Biochemist: What surface does this minibinder cover on its target, a bacterial MerR family transcriptional regulator?

The target sequence is MKIGAFAELTGISAYTLRYYEKKGLLFVKRGQNGCRNYLAEDREWVQFLCKLKATGMLLRDIKRYAQLRYNGDGTIAERLELLLKHQVYVAEEVHKWQQYSENLQAKIAVYQEQLLQQRQNAGLK

The 63-residue starting binder is SEYREFLEAMQGLAAEFGESSHKRALERVLEKLKRAIDADDDEDTKDRLMREAKHKFMELLLS

Backbone model:
């Protein structure tokens, strides 16, 4: 699959795909004409890379994970360790955003009560 | 860049708030981000500072 078709399939821009290759996160085979030839396994890998980046994993850690993955099944324990470290970070983010959500709910409740009181006071006129 | 656009947007939003310890905490993070952008620092450093700024802004907004 060529880069344009792969970008459309994955929803990932051709610029981002080239950037991932440049950073050593993605290794793309070349066809007979020297053009990039994306495989089905590249789709799953690229989608996982995007999720790691979107959830805040450091580029250096994603690069380490990618290198370990390309070295094969002998590195599964090391890759797991990187994902466990990332899970701790993600859990901390979830906790912070849960606290923000609770604070926001409290502010909304204050405004809902004020609006209700205004309607009751207008009705008493 | 997306970092510079974010920095400018956050500086504009922060200016709408009165002085407070929360506002000063956000401004300190935005100054660090500005320095990292100007120095063309690594992507991971800028990403961390941008995320920290988002948290400091939420703390300011909800204080």
């Amino acid at each position: 699959m060529k880069i344009g078709a792969f970008a459309e399939l994955t929803g990932i821009s051709a610029y981002t795909l080239r950037y991932y290759e440049k950073k050593g996160l993605l290794f793309v085979k070349r066809g007979q004409n020297g053009c990039r030839n994306y495989l089905a396994e590249d789709r799953e890998w690229v989608q996982f890379l995007c999720k790691l980046k979107a959830t805040g994993m450091l580029l250096r850690d994603i690069k380490r994970y990618a290198q370990l993955r390309y070295n094969g099944d002998g590195t599964i324990a090391e890759r797991l360790e990187l994902l466990l470290k990332h899970q701790v970070y993600v859990a901390e983010e979830v906790h912070k955003w849960q606290q923000y959500s609770e604070n926001l709910q409290a502010k909304i409740a204050v405004y809902q009560e004020q609006l209700l009181q205004q309607r009751q006071n207008a009705g008493l006129k | 860049s997306e970092y510079r656009e974010f920095l400018e947007a956050m500086q504009g939003l922060a200016a709408e708030f009165g002085e407070s310890s929360h506002k000063r905490a956000l401004e300190r993070v935005l100054e660090k981000l500005k320095r990292a952008i100007d120095a063309d620092d690594d992507e991971d450093t800028k990403d961390r500072l941008m995320r920290e700024a988002k948290h400091k802004f939420m703390e300011l907004l909800l204080s």

Structural biologist: It covers two patches. One includes the target's Y19, K53, loop residues G56 and L58, and the adjoining L59 and R60. The other is a helical face running from Y89 to K107, with W97 and Y100 near its middle. The binder's third helix spans both. All structures and binding effects here come from computational prediction, not laboratory measurement.

Biochemist: Call the best design so far the parent; every swap is in the binder. Take E59->F + L62->M, in helix 3. E59 grazes target Y100, while L62 rests against target Y100, N103 and L104. Is binding enhanced?

Structural biologist: No, it is predicted to be diminished, so the parent stays. The mutant has no reliable placement on the target. Flexible methionine may fill leucine's site less well, but the new phenylalanine could also be responsible.

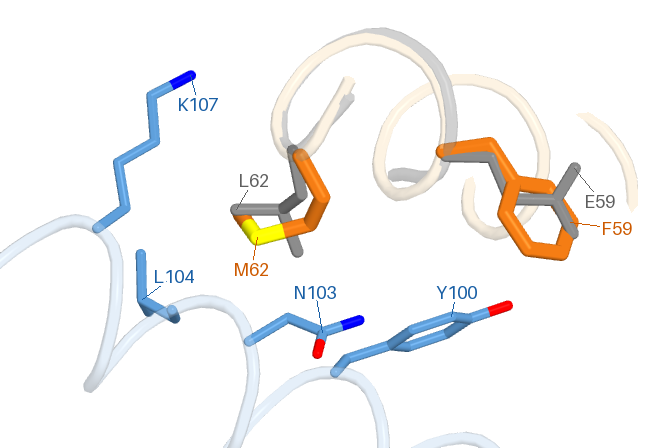
E59->F + L62->M beside target Y100, N103, L104 and K107, with old side chains gray, new ones orange and target residues blue. Dashes in these pictures mark polar contacts in a single prediction; the text goes by what most predictions agree on, which may be fewer bonds.

Biochemist: Binder E43 hydrogen-bonds to target Y19, forms a salt bridge with K53 and leans on L59, while binder E59 just brushes target Y100. E43->Q + E59->M: keep or toss?

Structural biologist: Toss; predicted binding worsens, and the docking is too uncertain to give new contacts. Glutamine can still hydrogen-bond but lacks the charge for a salt bridge. That is a plausible cost, though it cannot be separated from the methionine's effect.

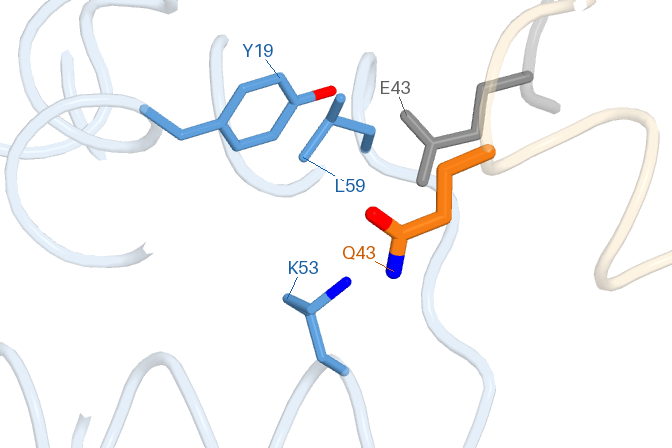
E43->Q with target Y19, K53 and L59.

Biochemist: Neither M10 in binder helix 1 nor R35 in helix 2 touches the target consistently. Is binding diminished in M10->Q + R35->A?

Structural biologist: No, it is predicted to be enhanced, and this mutant becomes the parent. Neither new residue makes a lasting contact, and binder R51 stops packing against target G56. The contacts don't explain the gain.

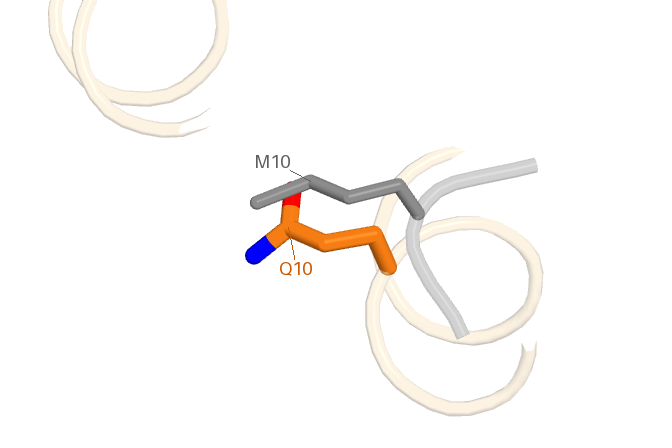
M10->Q, with no target residue close enough to draw.

Biochemist: Binder S21, in helix 2, is off the interface, and L61, in helix 3, hydrogen-bonds through its backbone to target K107. With S21->E + L61->F, would the binder hold on more firmly?

Structural biologist: No, about as firmly as before in the model, so the parent stands. F61 only skims target K107. The backbone bond may be worth little, or the swaps may offset each other.

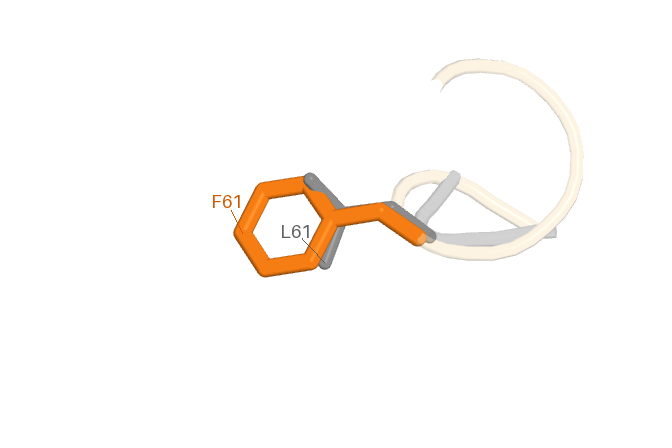
L61->F, with no target residue in drawing range.

Biochemist: Binder R51 now hydrogen-bonds to target Y89, while E2 in helix 1 and K46 in helix 3 have no regular target partner. Does E2->K + K46->L + R51->Q bind more tightly or more loosely than the parent?

Structural biologist: More tightly, by prediction, and all three swaps carry forward. Binder Q51 packs against target E93 and hydrogen-bonds to it. Binder R48 gains a hydrogen bond to the target's G56 backbone and packing against Y89, while binder H55 now also packs against target E93. The shorter, neutral glutamine may leave room for R48 to settle. K2 and L46 stay off the target but could help indirectly, so no single swap gets the credit.

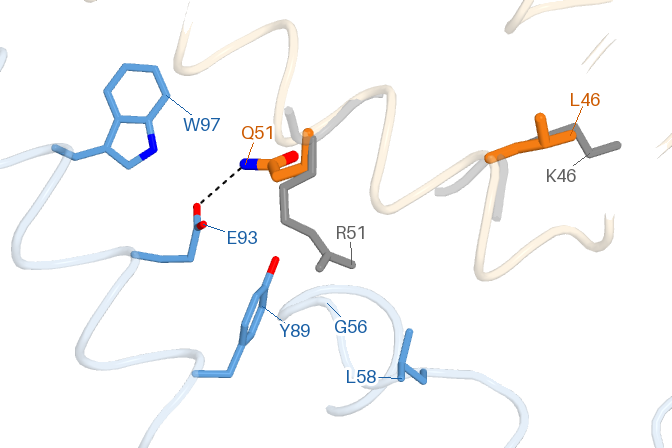
K46->L + R51->Q with target G56, L58, Y89, E93 and W97.

Biochemist: Binder E43 engages target Y19, K53 and L59. Binder D44 nestles against target L58, L59 and R60, hydrogen-bonding to the backbone of the latter two, and binder L61 has its backbone bond to target K107. Is binding impaired by E43->V + D44->L + L61->Y?

Structural biologist: Yes, severely in the prediction, and the mutant is dropped. No dependable bound arrangement emerges. Valine and leucine side chains offer neither charge nor hydrogen bonds, so they probably undo this polar anchor, although the tyrosine may contribute.

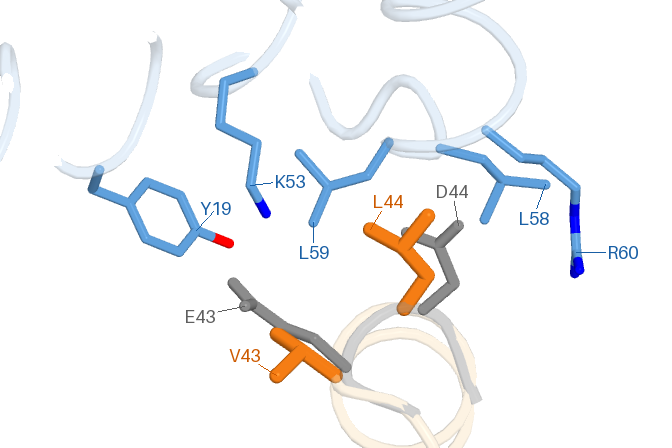
E43->V + D44->L laid onto the parent's pose, with target Y19, K53, L58, L59 and R60.

Biochemist: Consider D44->E + H55->F + E59->V. D44 holds the target backbone at L59 and R60, and E59 grazes target Y100. H55 lies against target E93, K96, W97 and Y100, hydrogen-bonding to E93 and Y100. Is binding enhanced?

Structural biologist: No, computed binding is greatly diminished, and the parent remains. The mutant's position is uncertain, but chemistry suggests two causes. Phenylalanine keeps a ring without histidine's hydrogen-bonding nitrogens, and glutamate keeps the charge but may overshoot the backbone that aspartate reaches.

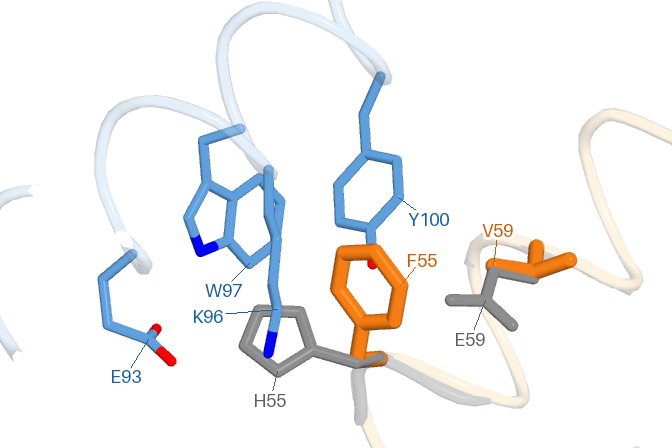
H55->F + E59->V laid onto the parent's pose, with target E93, K96, W97 and Y100.

Biochemist: Binder M58 rests on target W97 and Y100, while binder D44 grips target L58 through R60 in the other patch. D44->S + M58->L: keep or toss?

Structural biologist: Toss; modelled binding worsens sharply, leaving no trustworthy complex to inspect. Serine is shorter than aspartate and uncharged, and branched leucine may fit the aromatic rings less well than pliable methionine. Either could account for the loss.

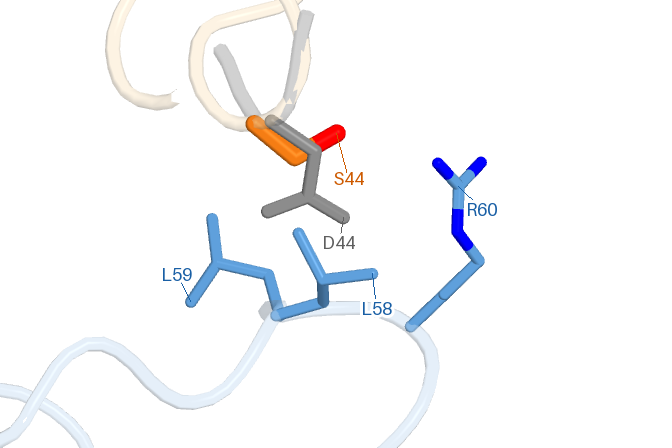
D44->S laid onto the parent's pose, with target L58, L59 and R60.

Biochemist: Binder Q51 and H55 both hydrogen-bond to target E93, and H55 also contacts target K96, W97 and Y100. Is binding diminished in Q51->A + H55->L?

Structural biologist: Yes, it is predicted to fall steeply, so neither swap is kept. There is no clear docking. Neither new side chain can donate a hydrogen bond, which may leave the target's E93 carboxylate covered but without a polar partner.

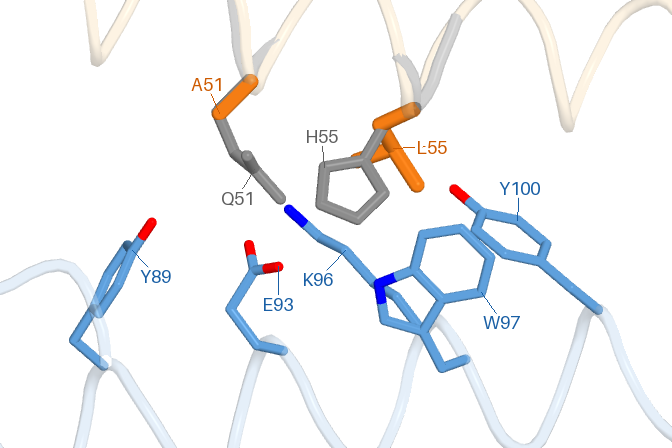
Q51->A + H55->L laid onto the parent's pose, with target Y89, E93, K96, W97 and Y100.

Biochemist: Q51->N + H55->E + L62->Y keeps those two partners of target E93 polar, and also replaces the leucine lying against target Y100, N103 and L104. Would it hold on more firmly?

Structural biologist: No, far less firmly in the model, and the parent is retained. Without a credible placement I can only infer why: glutamate may repel target E93, asparagine may fall short of it, and tyrosine may crowd the leucine's site.

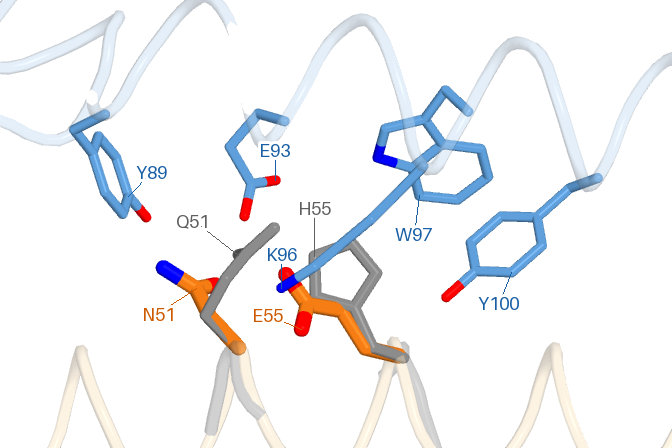
Q51->N + H55->E laid onto the parent's pose, with target Y89, E93, K96, W97 and Y100.

Biochemist: Binder D44 bonds to the target backbone at L59 and R60. Binder R48 does so at G56, and lies along target L58 and Y89. Does D44->N + R48->Y bind more tightly or more loosely?

Structural biologist: Much more loosely, by prediction, so it is discarded. Its contacts cannot be assigned reliably. Asparagine is a weaker acceptor for backbone NH groups than aspartate, and tyrosine is unlikely to reproduce arginine's reach to a carbonyl, so both backbone attachments may suffer.

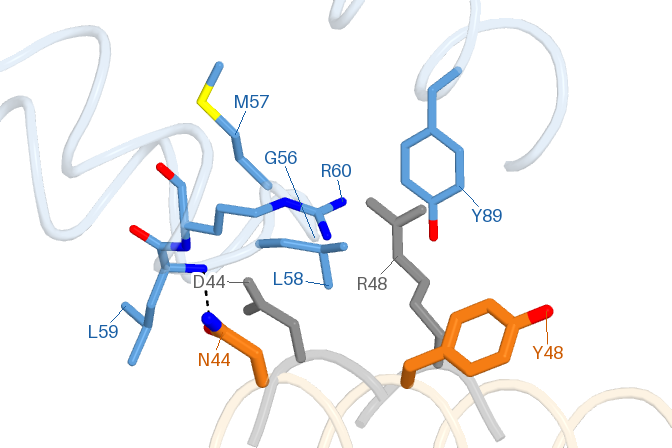
D44->N + R48->Y with target G56, L58, L59, R60 and Y89.

Biochemist: D44->T + L61->H changes that same aspartate against target L58 through R60, plus the leucine whose backbone meets target K107. Is binding impaired?

Structural biologist: Yes, heavily in the prediction, and the parent is unchanged. T44 packs against target K53, L58 and L59 and keeps the backbone bond to L59, but not to R60. H61 has no lasting contact. Binder D42 picks up target L59, but binder E43 loses its bond to target Y19, binder D47 its salt bridge to target K53, and binder H55 its backbone bond to target Y100. Such scattered losses suggest that the whole helix shifts, perhaps around the branched threonine.

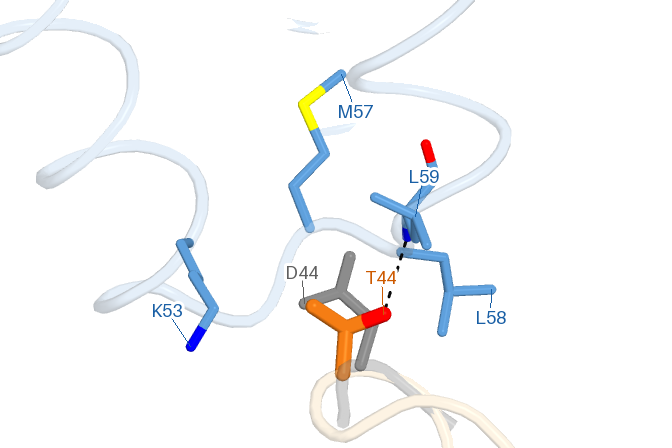
D44->T with the parent laid onto the mutant's pose, showing target K53, M57, L58 and L59.

Biochemist: Binder A53 sits in helix 3 without a steady target contact, and L61 has its backbone bond to target K107. Is binding enhanced by A53->G + L61->F?

Structural biologist: Yes, predicted binding is enhanced, making this the new parent. G53 stays off the target and F61 merely brushes target K107, so the contacts offer no explanation. L61->F made no clear difference alongside S21->E, which might point to the glycine, but that was on a different parent.

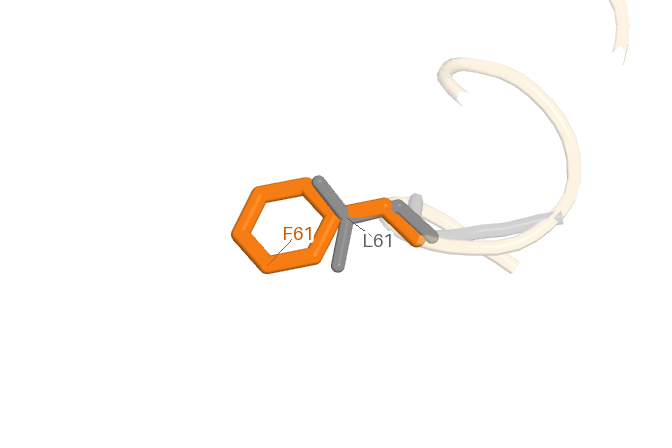
L61->F, with no target residue near enough to show.

Biochemist: Binder F17 and G18 lie in the loop before helix 2 and, like S21, don't engage the target. F17->S + G18->P + S21->E: keep or toss?

Structural biologist: Either; computed binding is about the same, so the parent stays. The new residues also make no persistent target contact. Proline may stiffen the loop, but no net benefit shows.

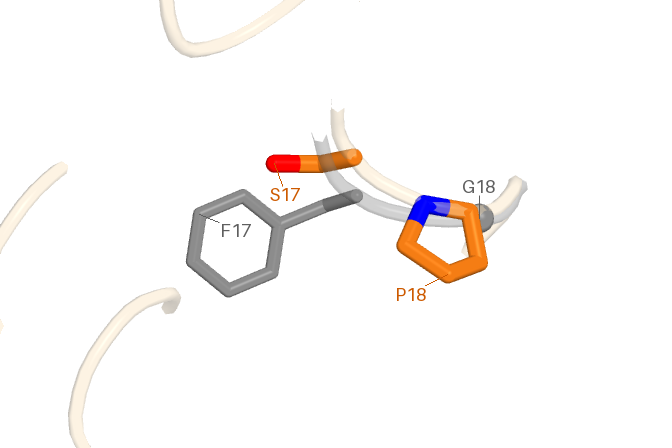
F17->S + G18->P, with no target residue in drawing range.

Biochemist: Binder G12, in helix 1, is off the interface, as is F17. Is binding diminished in G12->A + F17->S?

Structural biologist: No, it is predicted to be essentially unchanged, and the swaps are not adopted. Neither gains a target partner. Alanine generally suits a helix better than glycine, but any advantage here may be small or offset by the serine.

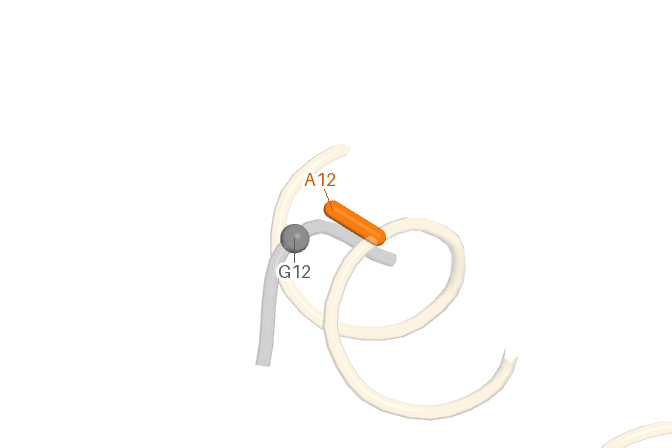
G12->A, with no target residue close enough to draw.

Biochemist: Binder E43 and D47 both form salt bridges with target K53, and E43 also packs against target Y19 and hydrogen-bonds to it. Would E43->F + D47->W hold on more firmly?

Structural biologist: No, the expected hold is far weaker, so the parent stands. F43 rests against target K53 and L59, and W47 against target G56, but the salt bridges and the Y19 bond are gone. Farther along, binder Q51 loses target E93, and binder H55 stops packing against it. Aromatic bulk seems a poor substitute for charge pairing here and may displace the helix.

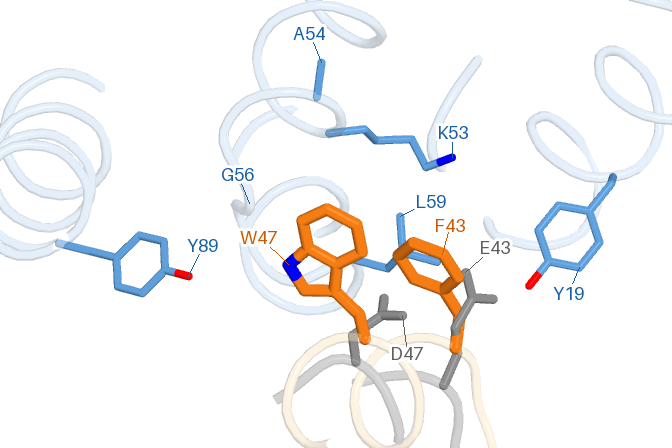
E43->F + D47->W with target Y19, K53, A54, G56, L59 and Y89.

Biochemist: Binder F57 is in helix 3 but, like S21, has no consistent contact with the target. Is binding impaired by S21->E + F57->Y?

Structural biologist: No, it is preserved at about the same level in the model, and the parent is kept. Neither replacement engages the target, which probably explains why the added charge and hydroxyl matter little.

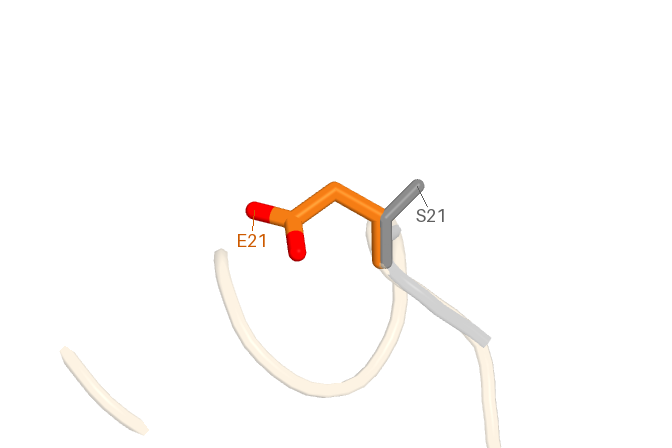
S21->E, with no target residue near enough to show.

Biochemist: Which design comes out best overall?

Structural biologist: The one carrying M10->Q + R35->A, then E2->K + K46->L + R51->Q, then A53->G + L61->F. It is predicted to bind far better than the start, with a confidently modelled interface.

Its sequence is SKYREFLEAQQGLAAEFGESSHKRALERVLEKLKAAIDADDDEDTLDRLMQEGKHKFMELFLS

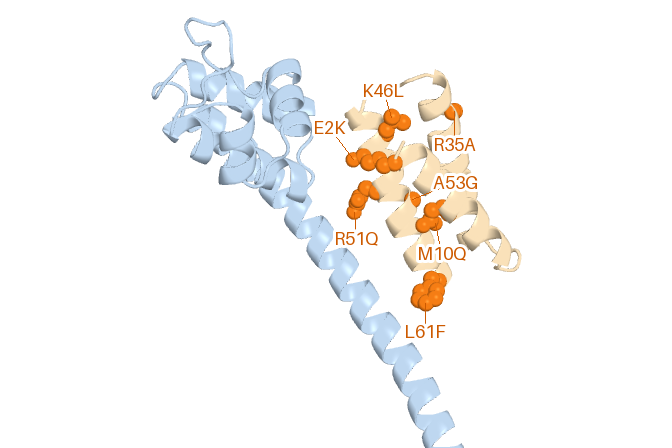
The whole final complex, with the target pale blue, the binder pale orange and side chains that differ from the start as orange spheres.

Biochemist: So what does this target want from a binder?

Structural biologist: The predictions favor one helix whose contacts run from acidic to polar to hydrophobic. Binder E43 and D47 supply carboxylates for target K53, with E43 also bonding to target Y19. Binder position 44 favors aspartate, which meets the target backbone at L59 and R60 and, in the final design, forms a salt bridge with R60. Every mutant replacing it has much weaker predicted binding, though each carries other swaps too.

In the middle, the predictions favor hydrogen-bond donors: binder R48 for the target's G56 backbone, Q51 for target E93, and H55 for target E93 and Y100. Beyond them, hydrophobic binder M58 covers target W97 and Y100, and binder L62 lies against target Y100, N103, L104 and K107.

They disfavor trading those acids or donors for hydrophobic side chains, or placing an acid opposite target E93, and even conservative swaps at these contacts appear in losing mutants. Positions off the interface look more tolerant and feature in every predicted gain. Since no swap appears alone, these preferences are inferred from combinations.